The target is an Arc family DNA-binding protein from Acetobacter, possibly just one domain of it.

Target sequence: MSESDSQFRIRLPSPLKAKVEKSAADNGRSLNSEIVIRLAREPTDNGKLMDFLREEAAELEAQIPGIKWELDQAHKRLGEMITTLTETDQPVTDDKIALLQTQTRFYRARLEEAESRLRRIRRVIEE

Starting minibinder: SKKRKEVIRKLHELSKKANSETSSVILRAIRKLIRMDDPDFDEEEGEKIVKKVEEKVEEEEERR

In silico complex, binder last:
Amino acid sequence: MSESDSQFRIRLPSPLKAKVEKSAADNGRSLNSEIVIRLAREPTDNGKLMDFLREEAAELEAQIPGIKWELDQAHKRLGEMITTLTETDQPVTDDKIALLQTQTRFYRARLEEAESRLRRIRRVIEE
Amino acid sequence: SKKRKEVIRKLHELSKKANSETSSVILRAIRKLIRMDDPDFDEEEGEKIVKKVEEKVEEEEERR
Repeated sequence: MSESDSQFRIRLPSPLKAKVEKSAADNGRSLNSEIVIRLAREPTDNGKLMDFLREEAAELEAQIPGIKWELDQAHKRLGEMITTLTETDQPVTDDKIALLQTQTRFYRARLEEAESRLRRIRRVIEE
Repeated sequence: SKKRKEVIRKLHELSKKANSETSSVILRAIRKLIRMDDPDFDEEEGEKIVKKVEEKVEEEEERR
């Protein structure tokens, strides 16, 4: 049962957050309950929240190809180092190994975060 | 040795498919293998590591 209420993080523009907080107070509900009720309603023009979510998804969709490109470049640089090491006797410094591995880890983590956020937003929009 | 170099190359290809946590573990293993002297390399352990990582990456892809 603990997993029946899933959690995700979203950014709300301050004016929209304020309006939803006021509506929640007017209805005697918490912010979380007000959001859940609005999302659970029959499909209609629940316009501003869904527009916000669609805009956030579009921003992520635009960013992800660039992150993928940076990760691909990091993989290529690491692969070139590995090829040099395995096909020659030339040493590579610990600093260079650490740099290339750090770049790869950074962009991998960034990609996972962006894709996970996009997937969660899409689940809300497209159900 | 040839086998050590082969293991390094295989692990690098697997790291590209892995999630962030698994990729970090794989990259640390690659660093250790790069710094290792050939007489210290255990070919059976290297193959075991590759197989274990392959299974982990396959599990991650199935969960996607």

Nothing here has been tested at the bench: the structures and all changes in binding are a model's predictions.

The first candidate, His12Thr/Asn19His/Arg35Lys, has weaker predicted binding than the starting design, which stays in place. Originally, His12 in the binder's first helix lies against the target's Leu78, Gly79 and Ile82, loop residue Asn19 grazes the target's Arg108 and Glu112, and Arg35 in the second helix forms a salt bridge with the target's Asp94. The mutant cannot be placed reliably, so its contacts are unknown. A short, branched threonine may cover the Leu78 patch poorly, but any of the changes could be responsible.

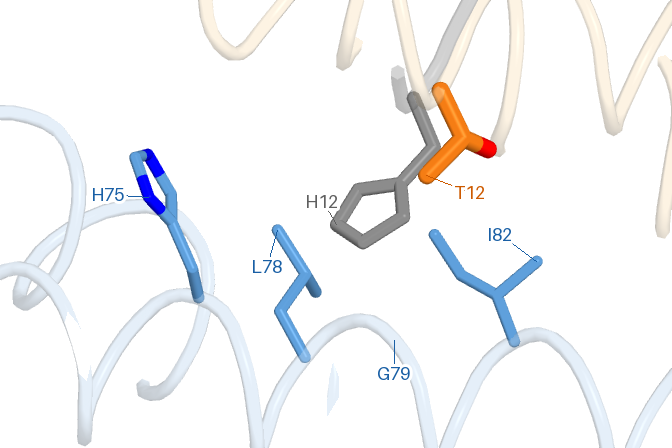
His12Thr beside the target's His75, Leu78, Gly79 and Ile82, with the old side chain in gray, the new one in orange and target residues in blue. Each close-up shows one of several predicted models, with close polar atoms joined by dashes; the text follows the consensus of the predictions, so the two can differ.

With Arg35Lys alone, predicted binding is stronger, and this becomes the best design so far. The lysine keeps the salt bridge to the target's Asp94 and also rests against that residue, while the binder's Ile34 picks up a contact with the target's Ile97. The slimmer cation may let this end of the helix sit more snugly. The previous loss therefore probably came from position 12 or 19.

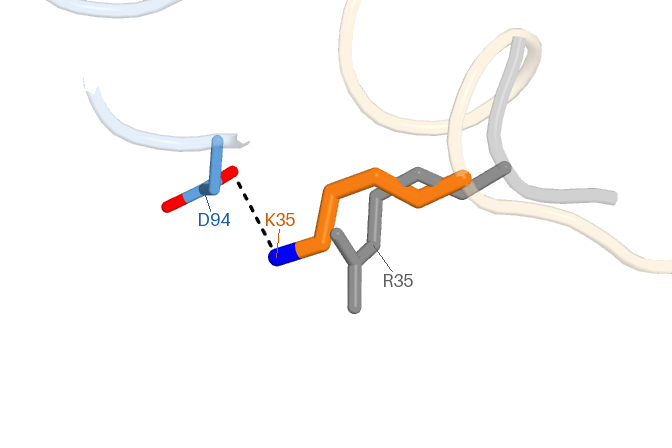
Arg35Lys with the target's Asp94.

His12Tyr/Ser23Met/Leu27Met strengthens predicted binding, and all three mutations are carried forward. The binder's Tyr12 covers the same patch as the histidine and adds a hydrogen bond to the backbone of the target's His75. In the second helix, Ser23 had no stable partner, whereas Met23 lies across the target's Thr104, Arg105 and Arg108. Met27 retains leucine's contacts with the target's Gln101 and Thr104, including a backbone hydrogen bond to Gln101, and extends to Leu78 and Arg105. The binder's Ser24 gains a hydrogen bond to Arg105, although its Ser20 loses some contact with the target's Glu112. Flexible methionines plausibly suit the aliphatic stems of these arginines, but the gain belongs to the set.

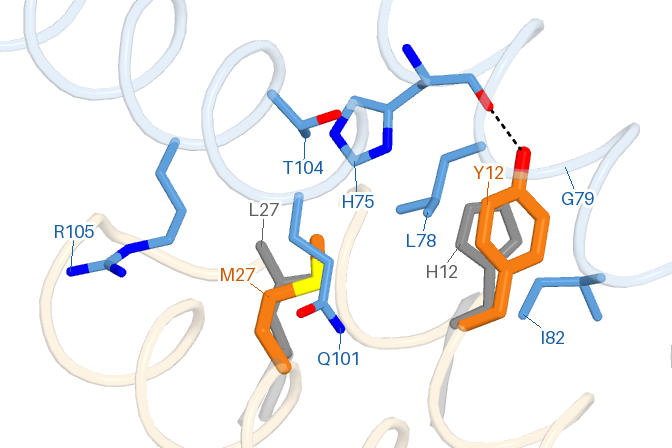
His12Tyr and Leu27Met among the target's His75, Leu78, Gly79, Ile82, Gln101, Thr104 and Arg105.

Ala18Met makes predicted binding much weaker and is dropped. Ala18 sits in the loop between the binder's first two helices and hydrogen bonds through its backbone to the target's Arg108. Methionine has the same backbone atoms, yet the model finds no dependable binding mode. The contacts do not explain this; perhaps a larger side chain disturbs the turn.

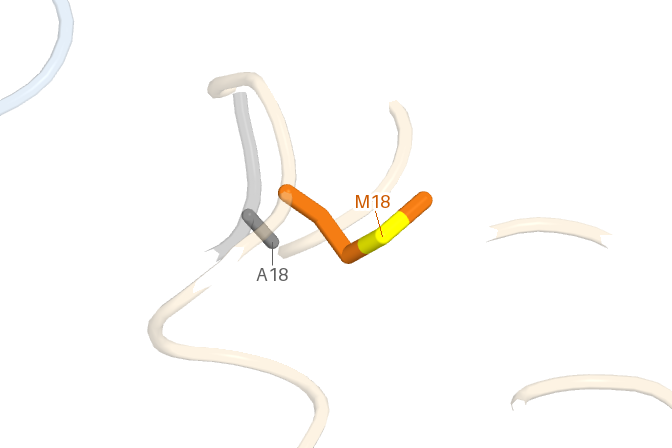
Ala18Met, with no target residue near enough to be drawn.

For Lys16Leu/Lys35Thr, predicted binding falls far below that of the best design so far. In the binder's first helix, Leu16 preserves the lysine's contact with the target's His75 and its backbone hydrogen bond to Arg108. Thr35, short and neutral, gives up the salt bridge and only brushes the target's Asp94 and Ile97. The binder's Ser24 and Met27 also lose their contacts with the target's Arg105, and its Arg9 loses packing against Thr86. The missing salt bridge is the likelier cause, though it is not isolated.

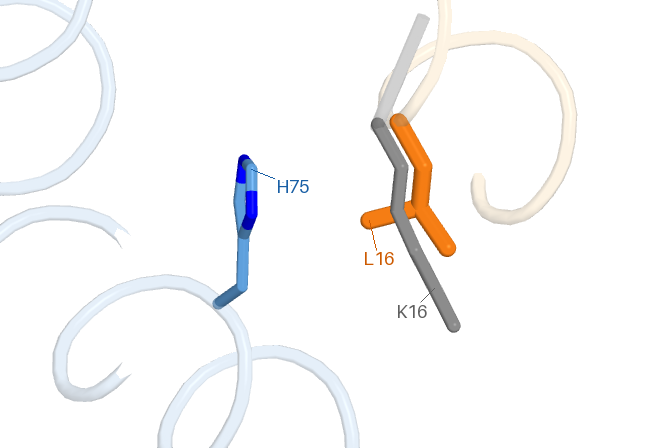
Lys16Leu next to the target's His75.

Met23Phe/Arg31Lys/Lys35Glu also weakens predicted binding sharply. Before the change, the binder's Arg31, in the second helix, touches the target's Ile97 and joins Lys35 in pairing with Asp94. No trustworthy complex emerges afterwards. Glu35 would bring like charges together at Asp94, and a rigid ring at binder position 23 may fit between the target's arginines less easily than methionine.

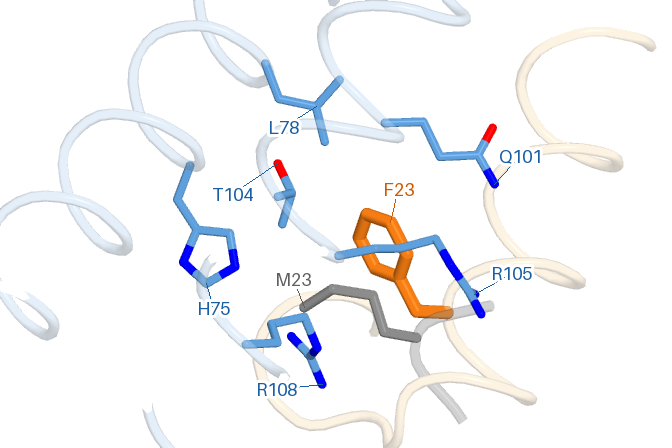
Met23Phe with the target's His75, Leu78, Gln101, Thr104, Arg105 and Arg108.

Predicted binding is much weaker with Ala18Glu. One might expect a glutamate to pair with the target's Arg108, which the alanine's backbone already engages, but the binder no longer settles into a reliable position. With both a hydrophobic and an acidic replacement faring badly, size or loop geometry seems to matter more than charge.

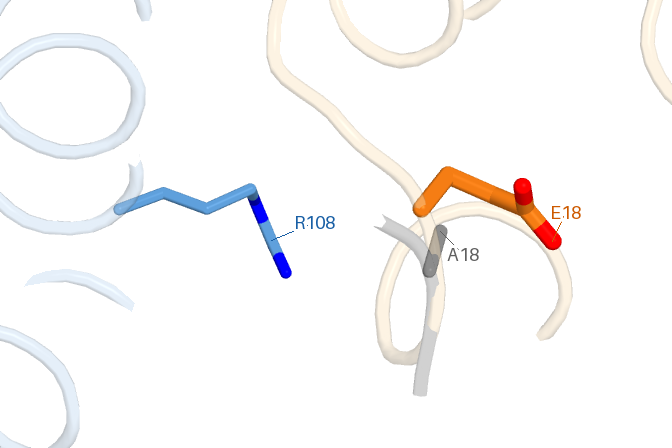
Ala18Glu near the target's Arg108.

Arg9His/Ser20Val/Arg31Leu brings a large drop in predicted binding. In the binder's first helix, Arg9 touched and hydrogen bonded to the target's Thr86; His9 contacts Thr83 instead. Val20, at the start of the second helix, keeps serine's backbone hydrogen bond to the target's Glu112 and adds packing against Arg108, Ala109 and Glu112. Leu31 still meets the target's Ile97 but cannot pair with Asp94. Elsewhere, the binder's Ile8 leaves the target's Ile82, and the backbone hydrogen bonds from binder residues 16 and 27 disappear. Since valine adds contacts, suspicion falls more on positions 9 and 31.

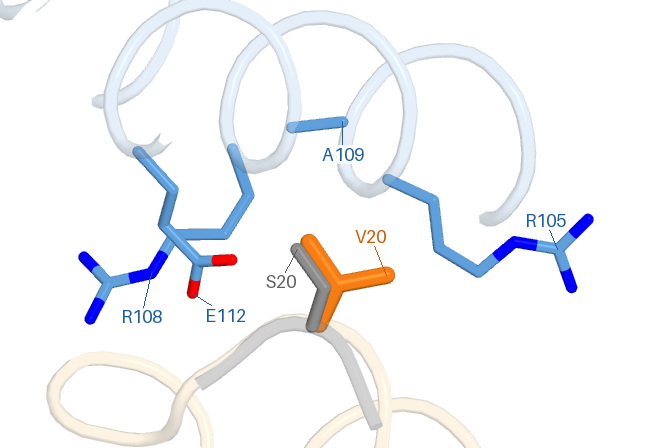
Ser20Val among the target's Arg105, Arg108, Ala109 and Glu112.

The candidate Lys5Asp/Ser20Gln/Arg31Pro is predicted to bind far more weakly, and its placement is too uncertain to give contacts. In the best design so far, the binder's Lys5, early in the first helix, lies against the target's Thr86 and forms a salt bridge with Asp89 in a target loop. Aspartate would turn that attraction into repulsion. Pro31 would remove another salt bridge and probably distort the binder's second helix, so little can be said about Gln20 itself.

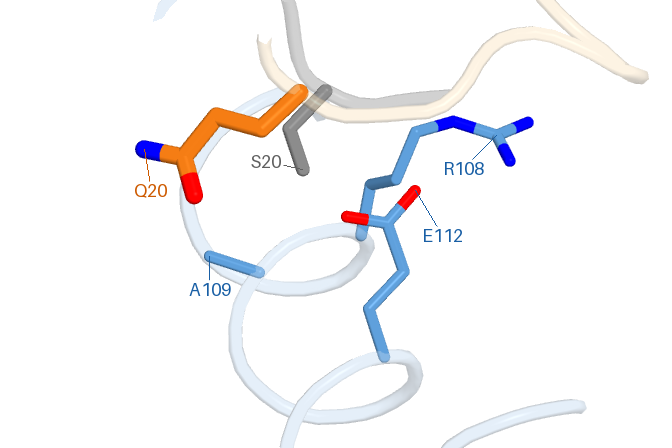
Ser20Gln with the target's Arg108, Ala109 and Glu112.

Arg9Lys/Arg31Gln/Lys35Gln gives weaker predicted binding and is not kept. The binder's Lys9 stays against the target's Thr86, trading the hydrogen bond there for a salt bridge to Glu87. Gln31 makes only a glancing contact with the target's Gln101, and Gln35 holds Asp94 by a neutral hydrogen bond. Both salt bridges to Asp94 are thus gone, and the new ion pair apparently does not compensate.

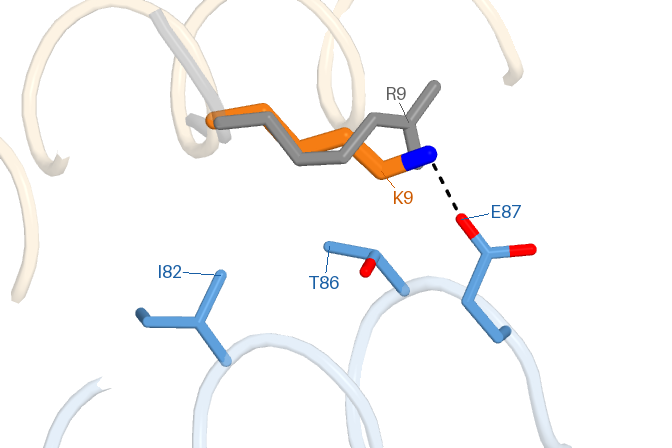
Arg9Lys beside the target's Ile82, Thr86 and Glu87.

With Lys5Glu/Ala18His/Met23Gln, predicted binding is far weaker and no credible arrangement is found. The binder now has an acid where it met the target's Asp89, a bulky ring in place of the loop alanine, and a polar amide where methionine covered the target's Thr104, Arg105 and Arg108. Given the single mutations at position 18, the histidine might be enough to account for the loss.

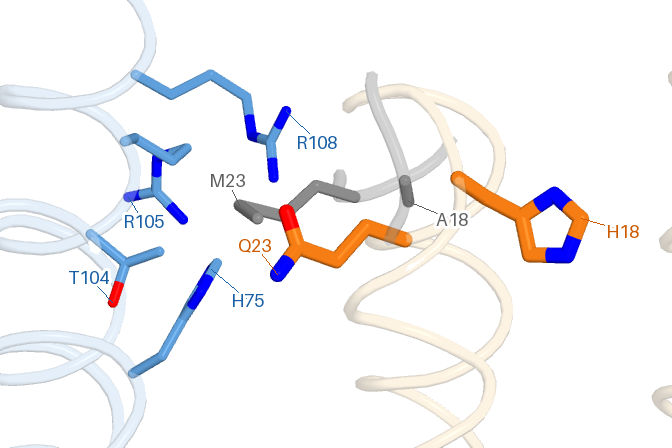
Met23Gln and Ala18His with the target's His75, Thr104, Arg105 and Arg108.

Ala18Gln by itself greatly weakens predicted binding. The complex is again poorly defined, so the fate of the backbone hydrogen bond to the target's Arg108 is unknown. A neutral polar side chain does no good here either, which supports the inference that this binder loop needs a small residue.

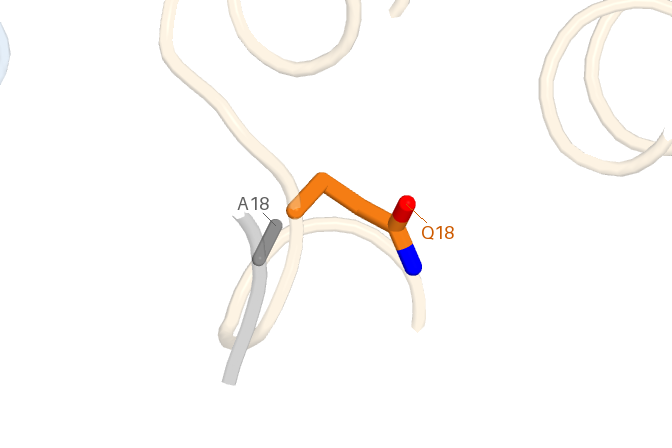
Ala18Gln, with no target residue within drawing range.

Lys5Glu/Ser20Phe/Met27Lys leaves predicted binding much weaker, without a convincing docked structure. Besides reversing the charge that faces the target's Asp89, it puts a large ring where the binder's Ser20 approaches the target's Glu112. Lys27 would bring a positive charge to the spot where methionine meets the target's Leu78 and Arg105. Each is a plausible liability, and they cannot be separated.

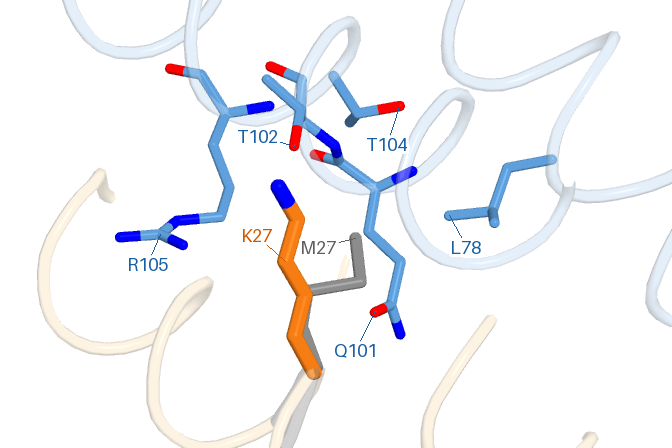
Met27Lys, laid onto the earlier design's pose, with the target's Leu78, Gln101, Thr102, Thr104 and Arg105.

A steep fall in predicted binding follows Ala18Glu/Met23Asp/Ile30Lys, and the binder's position is unresolved. Asp23 would offer the target's arginines a countercharge but little of methionine's nonpolar surface. Lys30 replaces a second-helix isoleucine that only skims the target's Ile82 and Gln101. Because Ala18Glu was so damaging alone, this says little about the other two.

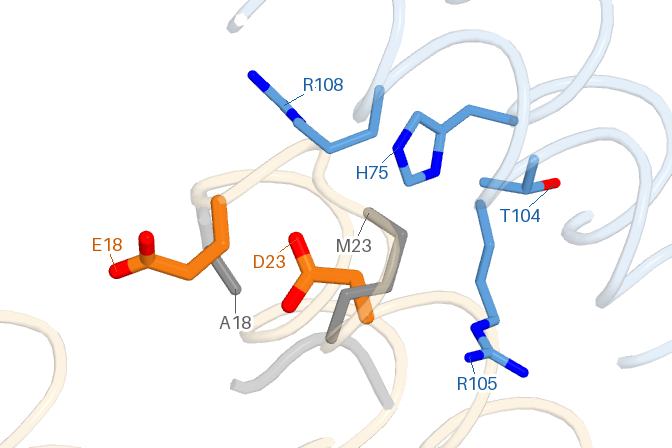
Met23Asp and Ala18Glu, laid onto the earlier design's pose, with the target's His75, Thr104, Arg105 and Arg108.

Lys5Glu/Arg31Tyr/Ile34Met is likewise predicted to bind much more weakly, with no reliable geometry to inspect. The substitutions remove the binder's salt bridges from Lys5 to the target's Asp89 and from Arg31 to Asp94. They also replace Ile34, which fits against the target's hydrophobic Leu85 and Ile97. Every candidate with an acid at binder position 5 has fared badly, consistent with repulsion, though always alongside other mutations.

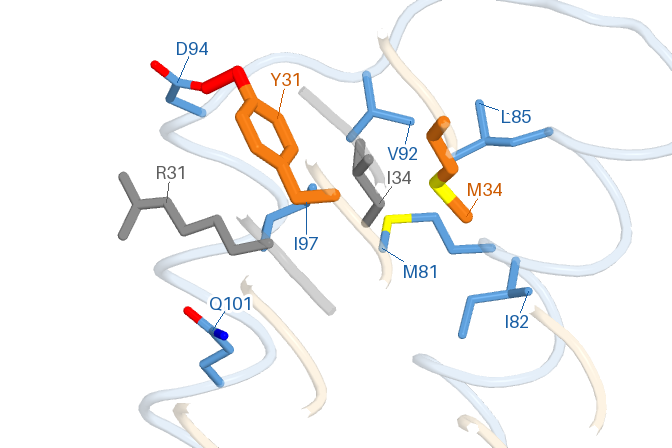
Arg31Tyr and Ile34Met among the target's Met81, Ile82, Leu85, Val92, Asp94, Ile97 and Gln101.

Tyr12Asp/Met27Asn yields stronger predicted binding and becomes the best design so far. Of tyrosine's partners on the target, Asp12 retains only Ile82, and Asn27 keeps just the contact and backbone hydrogen bond with Gln101. The binder's Ile8 and Arg9 lose packing against the target's Ile82 and Thr86, respectively. Along the second helix, Ser20 gains a backbone hydrogen bond to the target's Arg105, Ser24 swaps its hydrogen bond with that arginine for packing, and Arg31 reaches the target's Ala98, now lying by Gln101 without its Asp94 salt bridge. The smaller residues may let this helix reseat, but the contacts do not readily explain the gain.

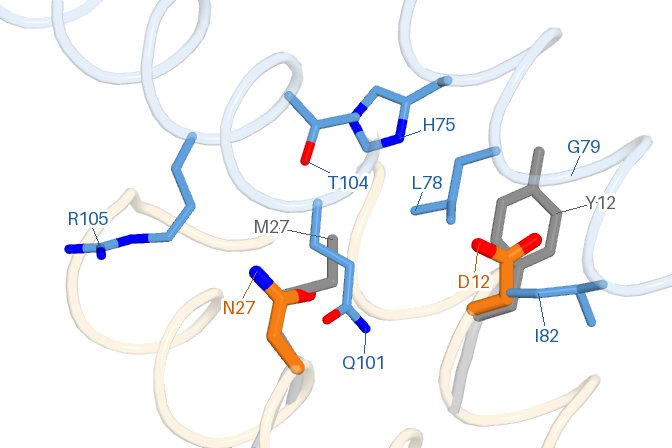
Tyr12Asp and Met27Asn with the target's His75, Leu78, Gly79, Ile82, Gln101, Thr104 and Arg105.

Predicted binding is stronger with Asp12Tyr/Ser20Val/Arg31Lys, and this candidate takes over as the best design so far. Tyr12 recovers the target's Leu78 and Gly79 and the hydrogen bond to the His75 backbone, while the binder's Ile8 and Arg9 regain their lost packing. Val20 gives up serine's hydrogen bonds to the target's Arg105 and Glu112, apart from the backbone bond to Glu112, but nestles among Arg105, Arg108, Ala109 and Glu112. The binder's Ser24 returns from packing against Arg105 to hydrogen bonding with it. Lys31 is only in light contact with the target's Ile97 and Gln101, losing arginine's packing and its hydrogen bond to Gln101. Better nonpolar coverage at positions 12 and 20 probably outweighs these losses.

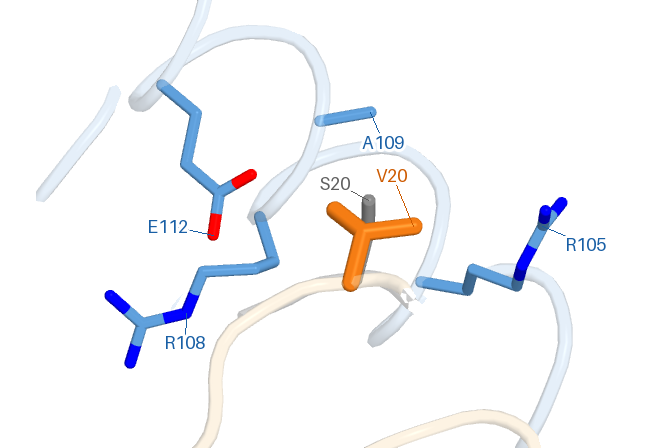
Ser20Val against the target's Arg105, Arg108, Ala109 and Glu112.

Met23Ser/Ser24Arg makes predicted binding far weaker. Ser23 has no lasting contact with the target, vacating the surface over Thr104, Arg105 and Arg108. Arg24 replaces a hydrogen bond to the target's Arg105 with a positive charge close beside it. The binder's Tyr12 adds a hydrogen bond to the backbone of the target's Gly79, but lost packing and repulsion appear to dominate.

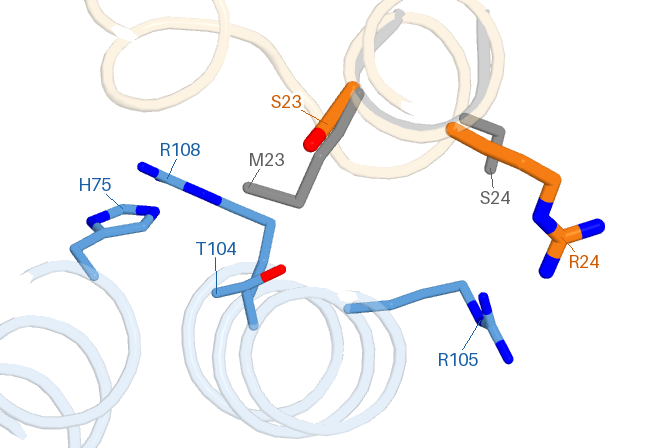
Met23Ser and Ser24Arg with the target's His75, Thr104, Arg105 and Arg108.

With Ser24Pro/Asn27Met/Glu55Lys, predicted binding is much weaker, and the mutations are discarded. Pro24 touches the target's Arg105 but lacks serine's hydrogen bond to it. Met27 again reaches beyond the target's Gln101 to Leu78, Thr104 and Arg105, while position 55, in the binder's third helix, has no consistent target contact with either residue. The binder's Ile8 loses the target's Thr86, and its Val20 loses Arg108. Since methionine was accommodated earlier, proline within the helix is the leading suspect, though an effect of Lys55 on the fold cannot be excluded.

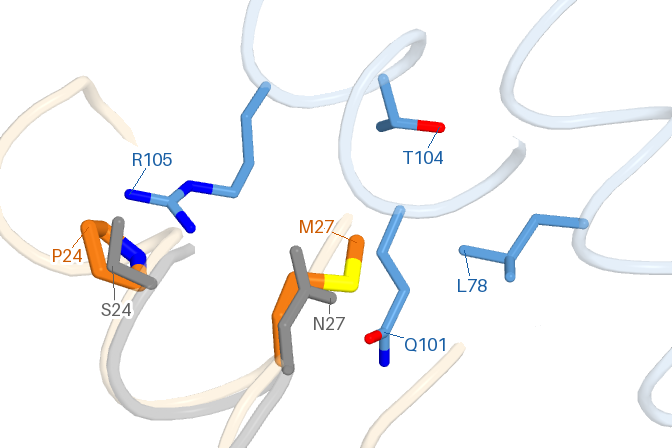
Asn27Met and Ser24Pro with the target's Leu78, Gln101, Thr104 and Arg105.

The best design overall comes from the Asp12Tyr/Ser20Val/Arg31Lys candidate and differs from the start by His12Tyr/Ser20Val/Ser23Met/Leu27Asn/Arg31Lys/Arg35Lys. Its predicted binding is far stronger than the starting design's, and the model is confident of its interface.

Final sequence: SKKRKEVIRKLYELSKKANVETMSVINRAIKKLIKMDDPDFDEEEGEKIVKKVEEKVEEEEERR

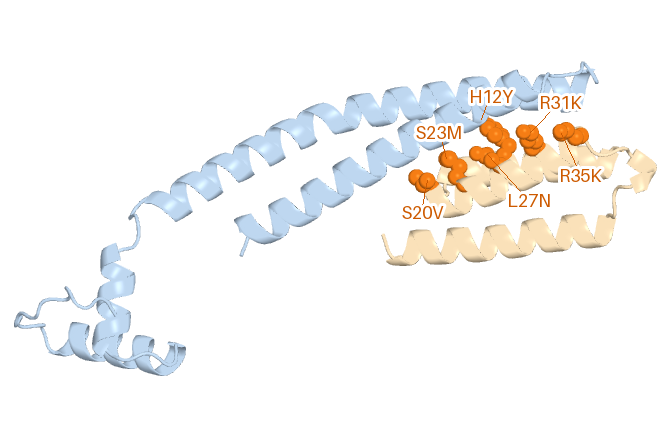
The whole final complex, with the target in pale blue, the binder in pale orange and side chains that differ from the start as orange spheres.

The predictions favor a binder that covers the target's helices with nonpolar surface and meets its acidic residues with positive charge. On the first binder helix, that means Lys5 for the target's Asp89, Ile8 and Arg9 around Thr86, and Tyr12 over Leu78, Gly79 and Ile82, although an aspartate at 12 also appeared in an improved design. The backbones of binder residues 16 and 18 hold the target's Arg108, and position 18 is best left as alanine.

On the second binder helix, the predictions favor a compact valine at 20 and a flexible methionine at 23 against the stems of the target's Arg105 and Arg108, with Ser24 hydrogen bonding to Arg105. Asn27 meets the target's Gln101, Ile34 covers Leu85 and Ile97, and Lys35 pairs with Asp94. Position 31 is basic in every improved design but need not form a salt bridge. They disfavor larger residues at 18, acids at 5, loss of the positive charge at 35, a cation beside the target's Arg105 and prolines within the second helix. Only the preferences for alanine at 18 and lysine over arginine at 35 rest on single mutations; the others are inferred from combinations.